# Shaping a minibinder against a Mut7-C RNAse domain-containing protein

The target is a Mut7-C RNAse domain-containing protein from unclassified Elusimicrobiota, possibly just one domain of it.

Target sequence: MKCNGEQPRFIADFMLGRLARWLRILGYDAKYVTEKNRFNSILESLRESRIILTRDHHLNVNGLEVIRIRNTHFGQQLLQLTRETGLVVSRKQLLSRCALCNTATKTITNKEEIRSLVPQYVYETKDEFSQCPCCRRIYWRGSHLALLLSDLEKYGIKVNQ

Starting 69-residue minibinder: MIIKYSGEAKSADGDTIYYYAEELYDDDGEPYYYFAFYNPEENVIQEYFFDSEEYLLAFMKELGLEVEE

Folding the sequences together gives this model.
């Protein structure tokens, strides 16, 4: 297990796309392999020190760090990761990474820049926005995210401030 | 593709933004939810994914969108 003061980095196989998106929402670098070809996952894990996330019990290659995901429910999958890696859920890390592109987001410091990109209600009621520099998707903190974090606490996952 | 919700909203600039939501299924047959809105003047689609309809509905309500039951 890699433990060096850096956050864990992941690569998820094709069966774990939902988990990969969730990890990105939480601010973690999580690559996602859409093909069933494992060669890319192995190369990325070795080259970039990524933990391979898979539901396949047959992946055995020396030098790989692999976590075999046991549950189909994403909340339980994440709980497993908190126990088996250095993953923590932190409110300050949320939305620091694009859920679709896996790119670090940039904070929008002048919300006039996004007036045409969000519904008026969001613009008027939210103060903090970030944007993916790759796909330009806008992120903000809302009640839907609060619901999700509340559910994680019900699953036994501690949510840090 | 099954569209669960669709409609229009206004951007902060007063442009019409179109939105829709779909229910999708993962490889295990479990549902998840896609939401998109699009301002034709900007040529950018804002796409979001949710793991339950409850999260999707909370997001839509936060946007000020009326959801008919």
């Amino acid at each position: 297990m890699k433990c060096n003061g850096e956050q864990p980095r992941f690569i998820a196989d094709f069966m774990l796309g939902r988990l990969a998106r969730w990890l990105r929402i939480l601010g973690y670098d999580a690559k996602y392999v859409t093909e069933k070809n494992r060669f890319n996952s192995i190369l990325e894990s070795l080259r970039e020190s990524r933990i391979i996330l898979t539901r396949d019990h047959h992946l055995n290659v020396n030098g790989l760090e692999v976590i075999r995901i046991r549950n189909t429910h994403f909340g339980q999958q994440l709980l497993q990761l908190t126990r088996e890696t250095g993953l923590v859920v932190s409110r300050k890390q949320l939305l620091s990474r694009c859920a679709l592109c896996n790119t670090a987001t940039k904070t929008i410091t002048n919300k006039e820049e996004i007036r045409s990109l969000v519904p008026q209600y969001v613009y008027e009621t939210k103060d903090e926005f970030s944007q993916c520099p790759c796909c330009r998707r806008i992120y903000w903190r809302g009640s839907h995210l609060a619901l999700l974090l509340s559910d994680l606490e019900k699953y036994g996952i501690k949510v840090n401030q | 593709m099954i569209i669960k919700y669709s409609g229009e909203a206004k951007s902060a600039d007063g442009d019409t933004i179109y939105y829709y939501a779909e229910e999708l299924y993962d490889d295990d047959g479990e549902p998840y939810y896609y939401f998109a809105f699009y301002n034709p003047e900007e040529n950018v689609i804002q796409e979001y994914f949710f793991d339950s309809e409850e999260y999707l509905l909370a997001f839509m309500k936060e946007l000020g969108l009326e959801v008919e039951e």

All structures and effects on binding described here come from computation rather than experiment.

The binder presents four strands, their loops and a helix. Its first strand and the following loop run along target residues Arg115 to Gln120, while its fourth strand lies beside target Arg137 and Ile138. Its helix covers target Trp140, His144 and Leu147, and binder Asp26 and Asp51 pair with target Arg18. Below, residues belong to the binder unless introduced as the target's.

## 1. Positions 12, 13, 17 and 64

Combining p.Ala12Leu, p.Asp13Asn, p.Ile17Arg and p.Gly64Pro is predicted to be severely damaging. Originally, loop residue Ala12 nestles against target Arg115 and Tyr123, Asp13 pairs with that arginine, and Ile17 meets target Val118 and Pro119. Added bulk or charge may disrupt this fit, but no reliable complex emerges to show it.

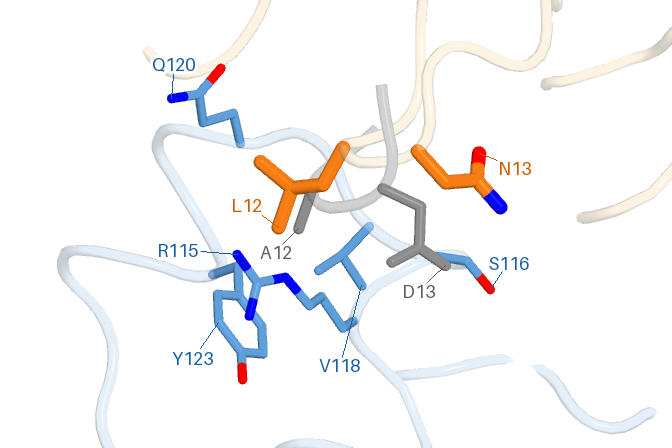
Mutations p.Ala12Leu and p.Asp13Asn, with old side chains gray, new ones orange and target residues, including Arg115 and Tyr123, blue. Only one of the repeated predictions is pictured each time, with dashes for its possible hydrogen bonds; the text counts only contacts that most of the models share.

## 2. Positions 9 and 63

Made on the starting design, p.Ala9Val with p.Leu63Ala is predicted to be strongly beneficial. Val9, in the first strand, gains a nonpolar contact with target Pro119. Helix position 63 withdraws from target Trp140 and now only grazes target Pro119, Tyr121 and Val122. Better packing, relief of crowding or both could be responsible. Both mutations are carried forward.

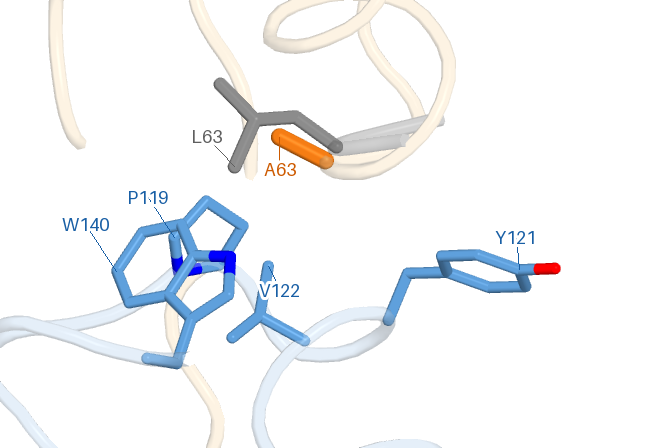
Mutation p.Leu63Ala beside target Pro119, Val122 and Trp140.

## 3. Positions 10 and 63

Against the best design so far, p.Lys10Ile with p.Ala63Ile is predicted to be deleterious. Position 10 keeps its backbone hydrogen bond to target Gln120. Ile63 restores the contacts leucine had with target Pro119, Val122 and Trp140, suggesting that filling this space is unhelpful.

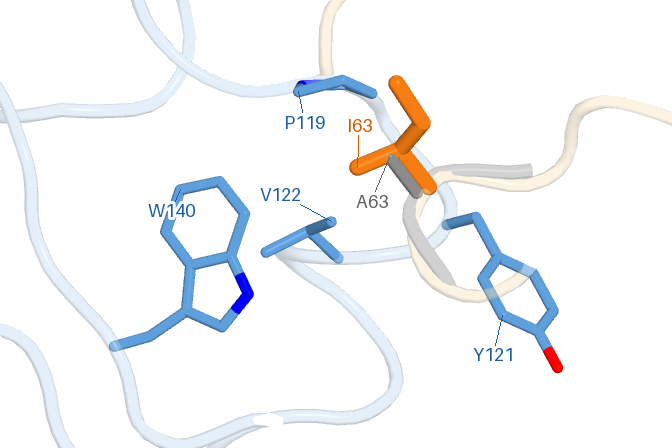
Mutation p.Ala63Ile beside target Pro119, Val122 and Trp140.

## 4. Positions 11 and 13

The pair p.Ser11Asn and p.Asp13Ala is predicted to be neutral and is not kept. Asn11 adds a hydrogen bond to the backbone of target Ser116. Ala13 loses the salt bridge to target Arg115 but retains the backbone bond, so gain and loss may cancel.

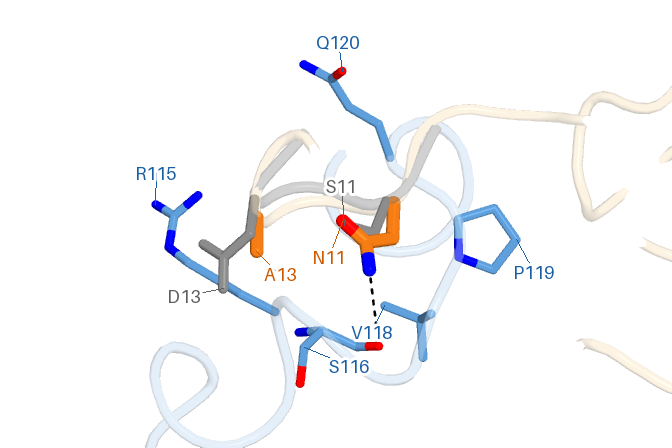
Mutations p.Ser11Asn and p.Asp13Ala near target Arg115 and Ser116.

## 5. Positions 12 and 46

A candidate carrying p.Ala12Leu and p.Gln46Asn is predicted to be damaging. Leu12 reaches target Gln120 but gives up backbone hydrogen bonding to target Arg115. In the fourth strand, the shorter Asn46 still bonds to target Ile138 but no longer to target Leu117. Either loss could matter.

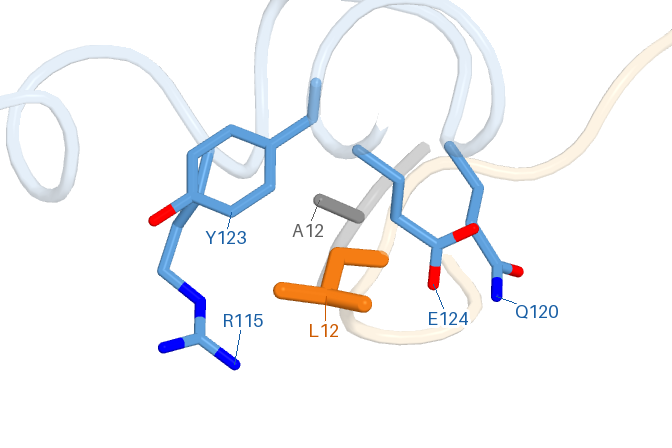
Mutation p.Ala12Leu among target Arg115, Gln120 and Tyr123.

## 6. Positions 11 and 12

Introducing p.Ser11Pro and p.Ala12Tyr is predicted to be deleterious. Pro11 stays against target Ser116, and Tyr12 extends to target Glu124 while keeping only part of the bonding to target Arg115. Asp13, Asn39 and Glu42 all lose contacts with target Ser116, suggesting a less snug fit.

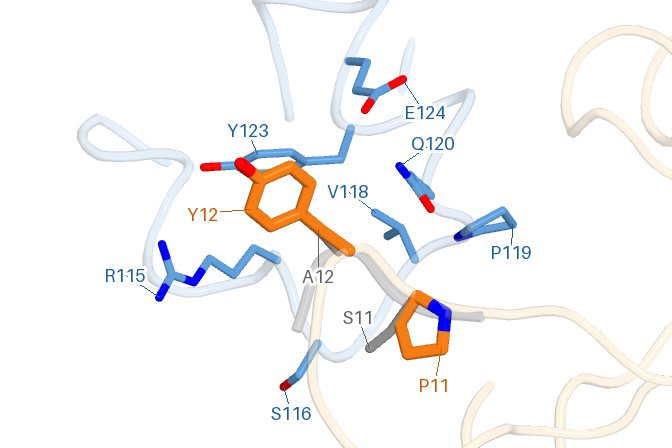
Mutations p.Ser11Pro and p.Ala12Tyr near target Arg115, Ser116 and Tyr123.

## 7. Positions 26 and 54

The combination of p.Asp26Glu and p.Glu54Lys is predicted to be tolerated, without gain, and is set aside. Glu26, in the second strand, pairs with target Arg21 as well as target Arg18. Helix residue Lys54 pairs with target Asp151 but leaves target Leu147 and approaches target Lys154, whose repulsion may offset the new attractions.

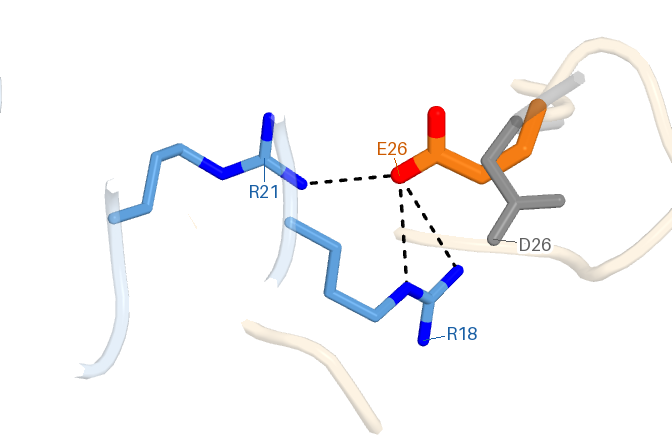
Mutation p.Asp26Glu with target Arg18 and Arg21.

## 8. Positions 10 and 62

Pairing p.Lys10His with p.Glu62Phe is predicted to be highly deleterious. Beforehand, Lys10 bonds through its backbone to target Gln120, while helix residue Glu62 forms a salt bridge with target Lys126 and hydrogen bonds with target Ser143 and His144. Phenylalanine cannot replace that polar chemistry, a plausible cause, although this candidate cannot be placed reliably.

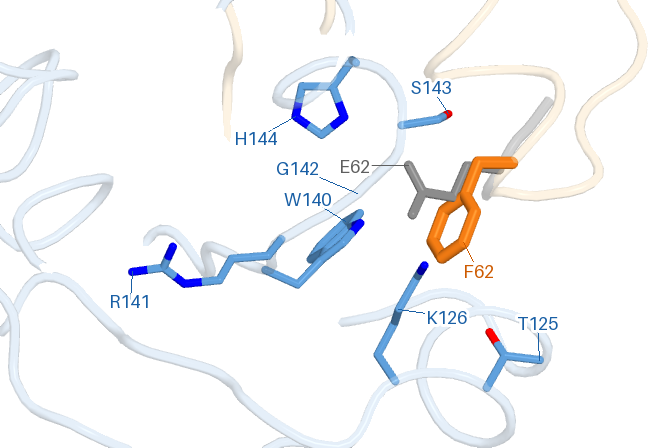
Mutation p.Glu62Phe, laid onto the earlier design's pose, near target Lys126, Ser143 and His144.

## 9. Positions 12, 27, 42 and 46

The set p.Ala12Val, p.Asp27Ser, p.Glu42Lys and p.Gln46Thr is predicted to be damaging. Hydrogen bonds disappear between position 12 and target Arg115, loop position 42 and target Ser116, and position 46 and target Leu117 and Ile138. Loop position 27 is peripheral either way. The cost cannot be assigned to one mutation.

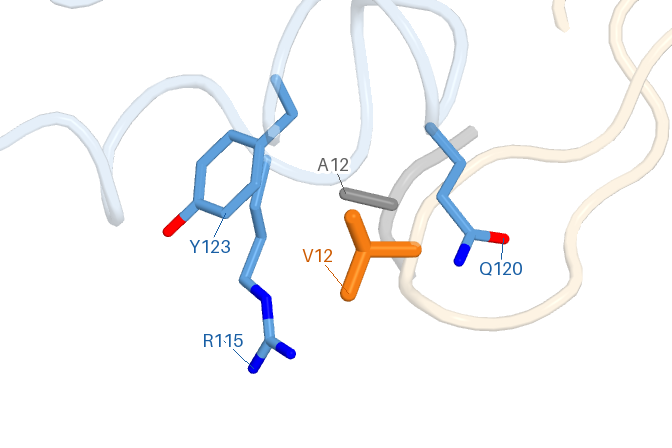
Mutation p.Ala12Val among target Arg115, Gln120 and Tyr123.

## 10. Positions 26, 44 and 59

Applying p.Asp26Tyr, p.Val44Tyr and p.Phe59Thr is predicted to be deleterious. Tyr26 replaces a salt bridge to target Arg18 with a hydrogen bond, and position 44 shifts from target Leu117 to target Arg137. On the helix, Thr59 loses phenylalanine's contact with target Trp140, possibly leaving that ring less covered.

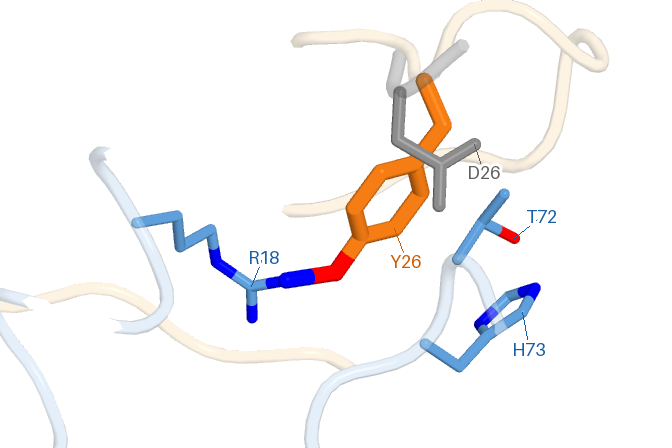
Mutation p.Asp26Tyr near target Arg18 and His73, with the old binder laid onto the new pose.

## 11. Positions 13 and 62

The pair p.Asp13Ser and p.Glu62Asp is predicted to be advantageous, and both are retained. Ser13 gives up the salt bridge to target Arg115 but preserves the backbone bond. Asp62 still engages target Lys126 and Ser143, and hydrogen bonds to target Trp140 instead of target His144. The shorter acid may fit this polar site better.

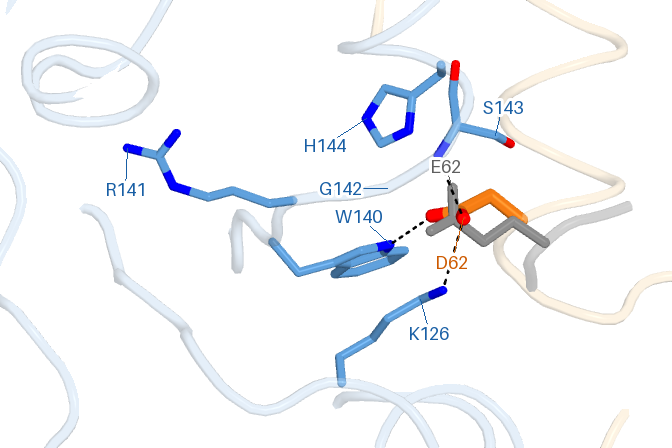
Mutation p.Glu62Asp near target Lys126, Trp140 and Ser143.

## 12. Positions 32, 36 and 52

Adding p.Tyr32Phe, p.Ala36Ser and p.Ser52Lys is predicted to be beneficial, giving a new best design so far. In the third strand, position 32 still only brushes target Arg18, and position 36 makes no lasting contact. Loop position 52, previously unengaged, now forms a salt bridge with target Asp151, the likeliest contributor, though it is not tested alone.

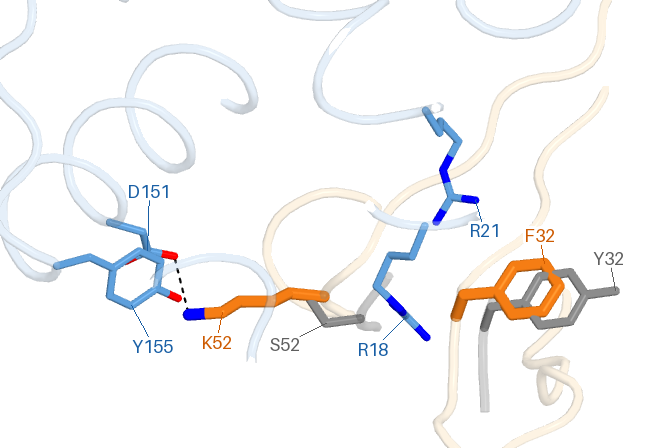
Mutations p.Ser52Lys and p.Tyr32Phe with target Asp151 and Arg18.

## 13. Positions 15 and 32

A candidate with p.Asp15Gln and p.Phe32Asp is predicted to be neutral and is not adopted. Position 15 remains at the fringe of target Ser116. Asp32 settles against target Arg18 and pairs with target Arg21, perhaps balanced by Glu42 losing its hydrogen bond to target Ser116.

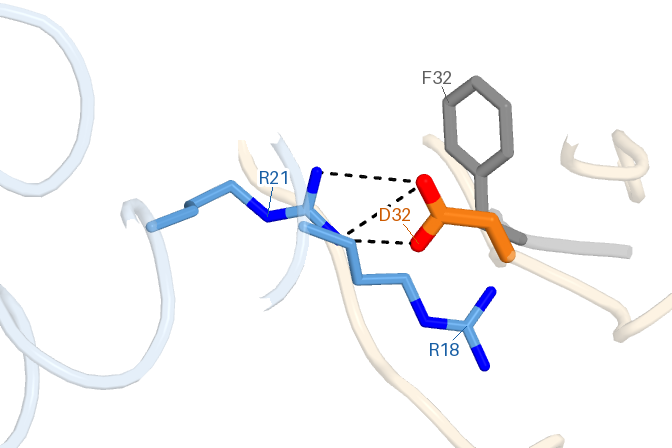
Mutation p.Phe32Asp with target Arg18 and Arg21.

## 14. Positions 17 and 59

Combining p.Ile17Leu and p.Phe59Tyr is predicted to be damaging. Strand position 17 still touches target Val118, and helix position 59 still meets target Trp140 and His144, so local contacts do not explain the result. Elsewhere, Asn39 and Glu42 lose hydrogen bonds to target Ser116.

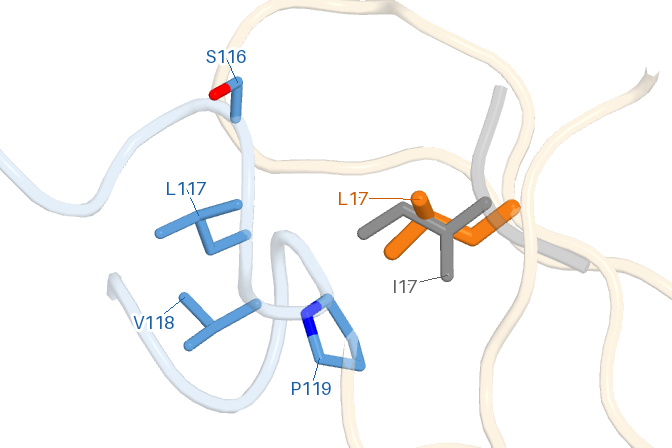
Mutation p.Ile17Leu beside target Val118 and Pro119.

## 15. Positions 37, 45 and 47

The trio p.Phe37Asn, p.Ile45Lys and p.Glu47Tyr is predicted to be deleterious. Among these strand residues, Asn37 abandons target Pro119, Lys45 loses a faint contact with target Cys135, and Tyr47 gains contacts with target Leu100 and Arg137. Losing nonpolar cover over the proline may outweigh those gains.

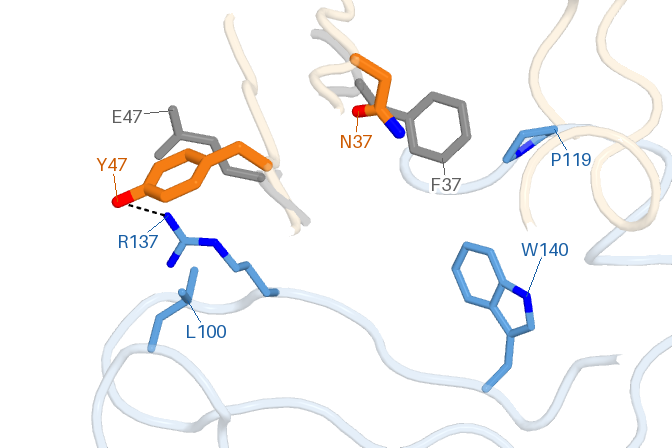
Mutations p.Glu47Tyr and p.Phe37Asn with target Leu100, Pro119 and Arg137.

## 16. Positions 37, 39, 44 and 63

The set p.Phe37Leu, p.Asn39Tyr, p.Val44Asn and p.Ala63Val is predicted to be advantageous. Leu37 preserves contact with target Pro119, which Val63 also meets without reaching target Trp140. Tyr39 lies along target Ser116 to Val118 and bonds to that loop's backbone, while Asn44 bonds to the backbone of target Cys135. Val9 loses its contact with target Pro119. The benefit may be shared, and all four mutations are kept.

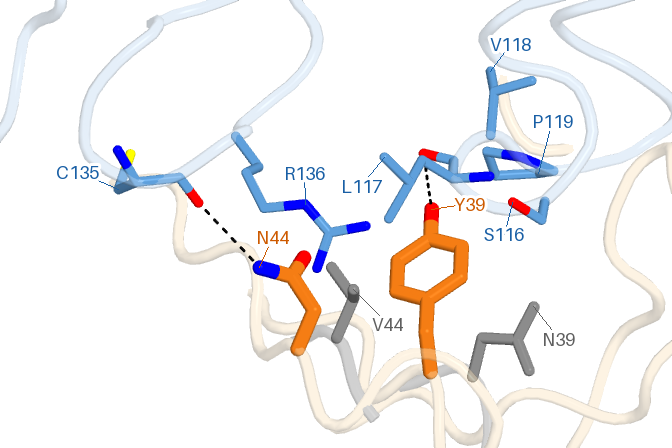
Mutations p.Asn39Tyr and p.Val44Asn near target Ser116, Leu117 and Cys135.

## 17. Positions 28, 46, 48 and 63

Introducing p.Asp28Gln, p.Gln46Asn, p.Tyr48Ala and p.Val63Ser is predicted to be damaging. Shortening strand residues 46 and 48 removes their hydrogen bonds to the target backbone at Leu117 and Ile138, a likely cost. Ser63 only skims target Pro119, and loop position 28 loses a marginal contact with target Arg55.

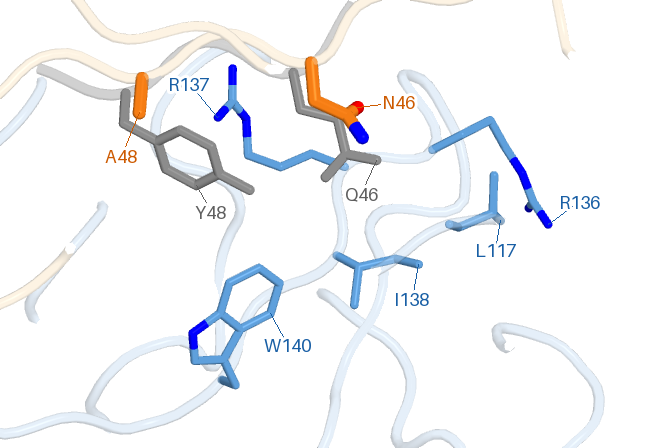
Mutations p.Gln46Asn and p.Tyr48Ala near target Leu117, Arg137 and Ile138.

## 18. Positions 46 and 63

Pairing p.Gln46Glu with p.Val63Met is predicted to be deleterious. Glu46 loses the bonds to the backbone of target Leu117 and Ile138, probably because it lacks glutamine's hydrogen bond donor. Met63 extends to target Trp140, as leucine and isoleucine do.

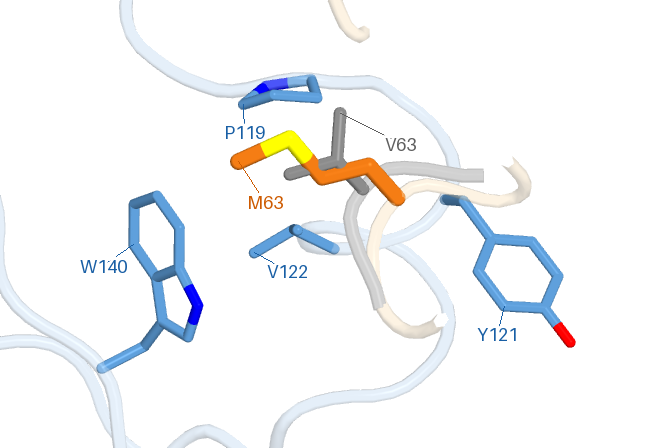
Mutation p.Val63Met beside target Pro119 and Trp140.

## 19. Positions 13 and 54

The combination of p.Ser13Leu and p.Glu54Ser is predicted to be tolerated but brings no gain and is not kept. Leu13 preserves the contacts with target Arg115 and Ser116. Ser54 removes a like charge near target Asp151 but loosens contact with target Leu147, possibly an even trade.

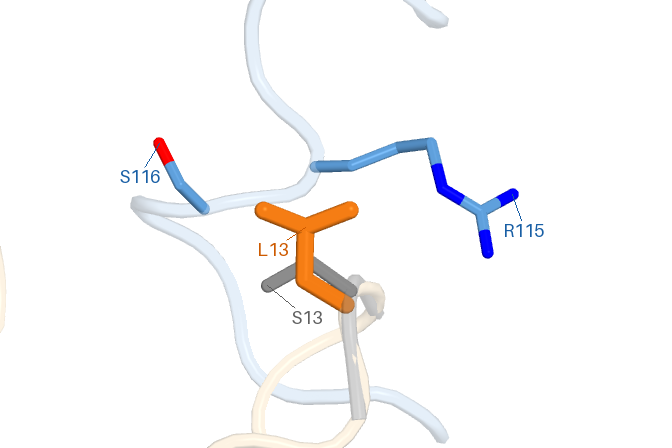
Mutation p.Ser13Leu beside target Arg115 and Ser116.

## What the target asks of a binder

Candidate 16 is the best overall, predicted to bind far better than the starting design. It accumulates p.Ala9Val, p.Asp13Ser, p.Tyr32Phe, p.Ala36Ser, p.Phe37Leu, p.Asn39Tyr, p.Val44Asn, p.Ser52Lys, p.Glu62Asp and p.Leu63Val.

Final sequence: MIIKYSGEVKSASGDTIYYYAEELYDDDGEPFYYFSLYYPEENNIQEYFFDKEEYLLAFMKDVGLEVEE

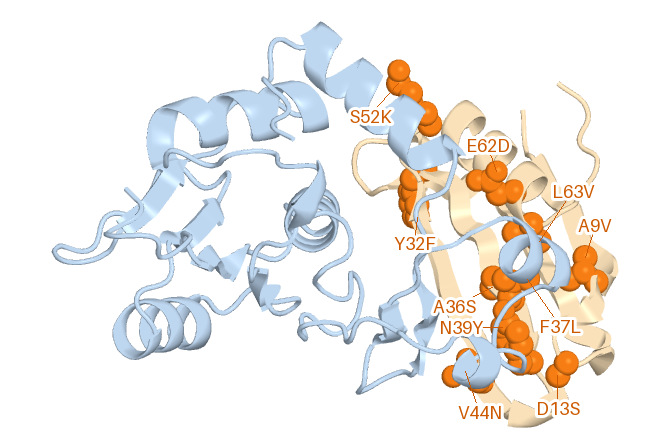
The final complex, with the target pale blue, the binder pale orange and side chains that differ from the start as orange spheres.

Because mutations arrive in groups, individual preferences are inferences. Along target Arg115 to Pro119, the predictions favor alanine at binder position 12, a nonpolar residue at 37, tyrosine at 39 and a compact nonpolar residue, alanine or valine, at 63. Position 13 bonds through its backbone and accepts varied side chains.

Beside target Cys135 to Ile138, they favor side chains that hydrogen bond to the target backbone: binder Asn44, Gln46 and Tyr48. They also favor Phe59 against target Trp140 and His144, an acid at 62 facing target Lys126, and lysine at 52 facing target Asp151.

The predictions disfavor enlarging position 12, shortening or charging Gln46, placing an aromatic ring at 62, and extending position 63 onto target Trp140. Additional salt bridges to target Arg21 bring no evident predicted gain.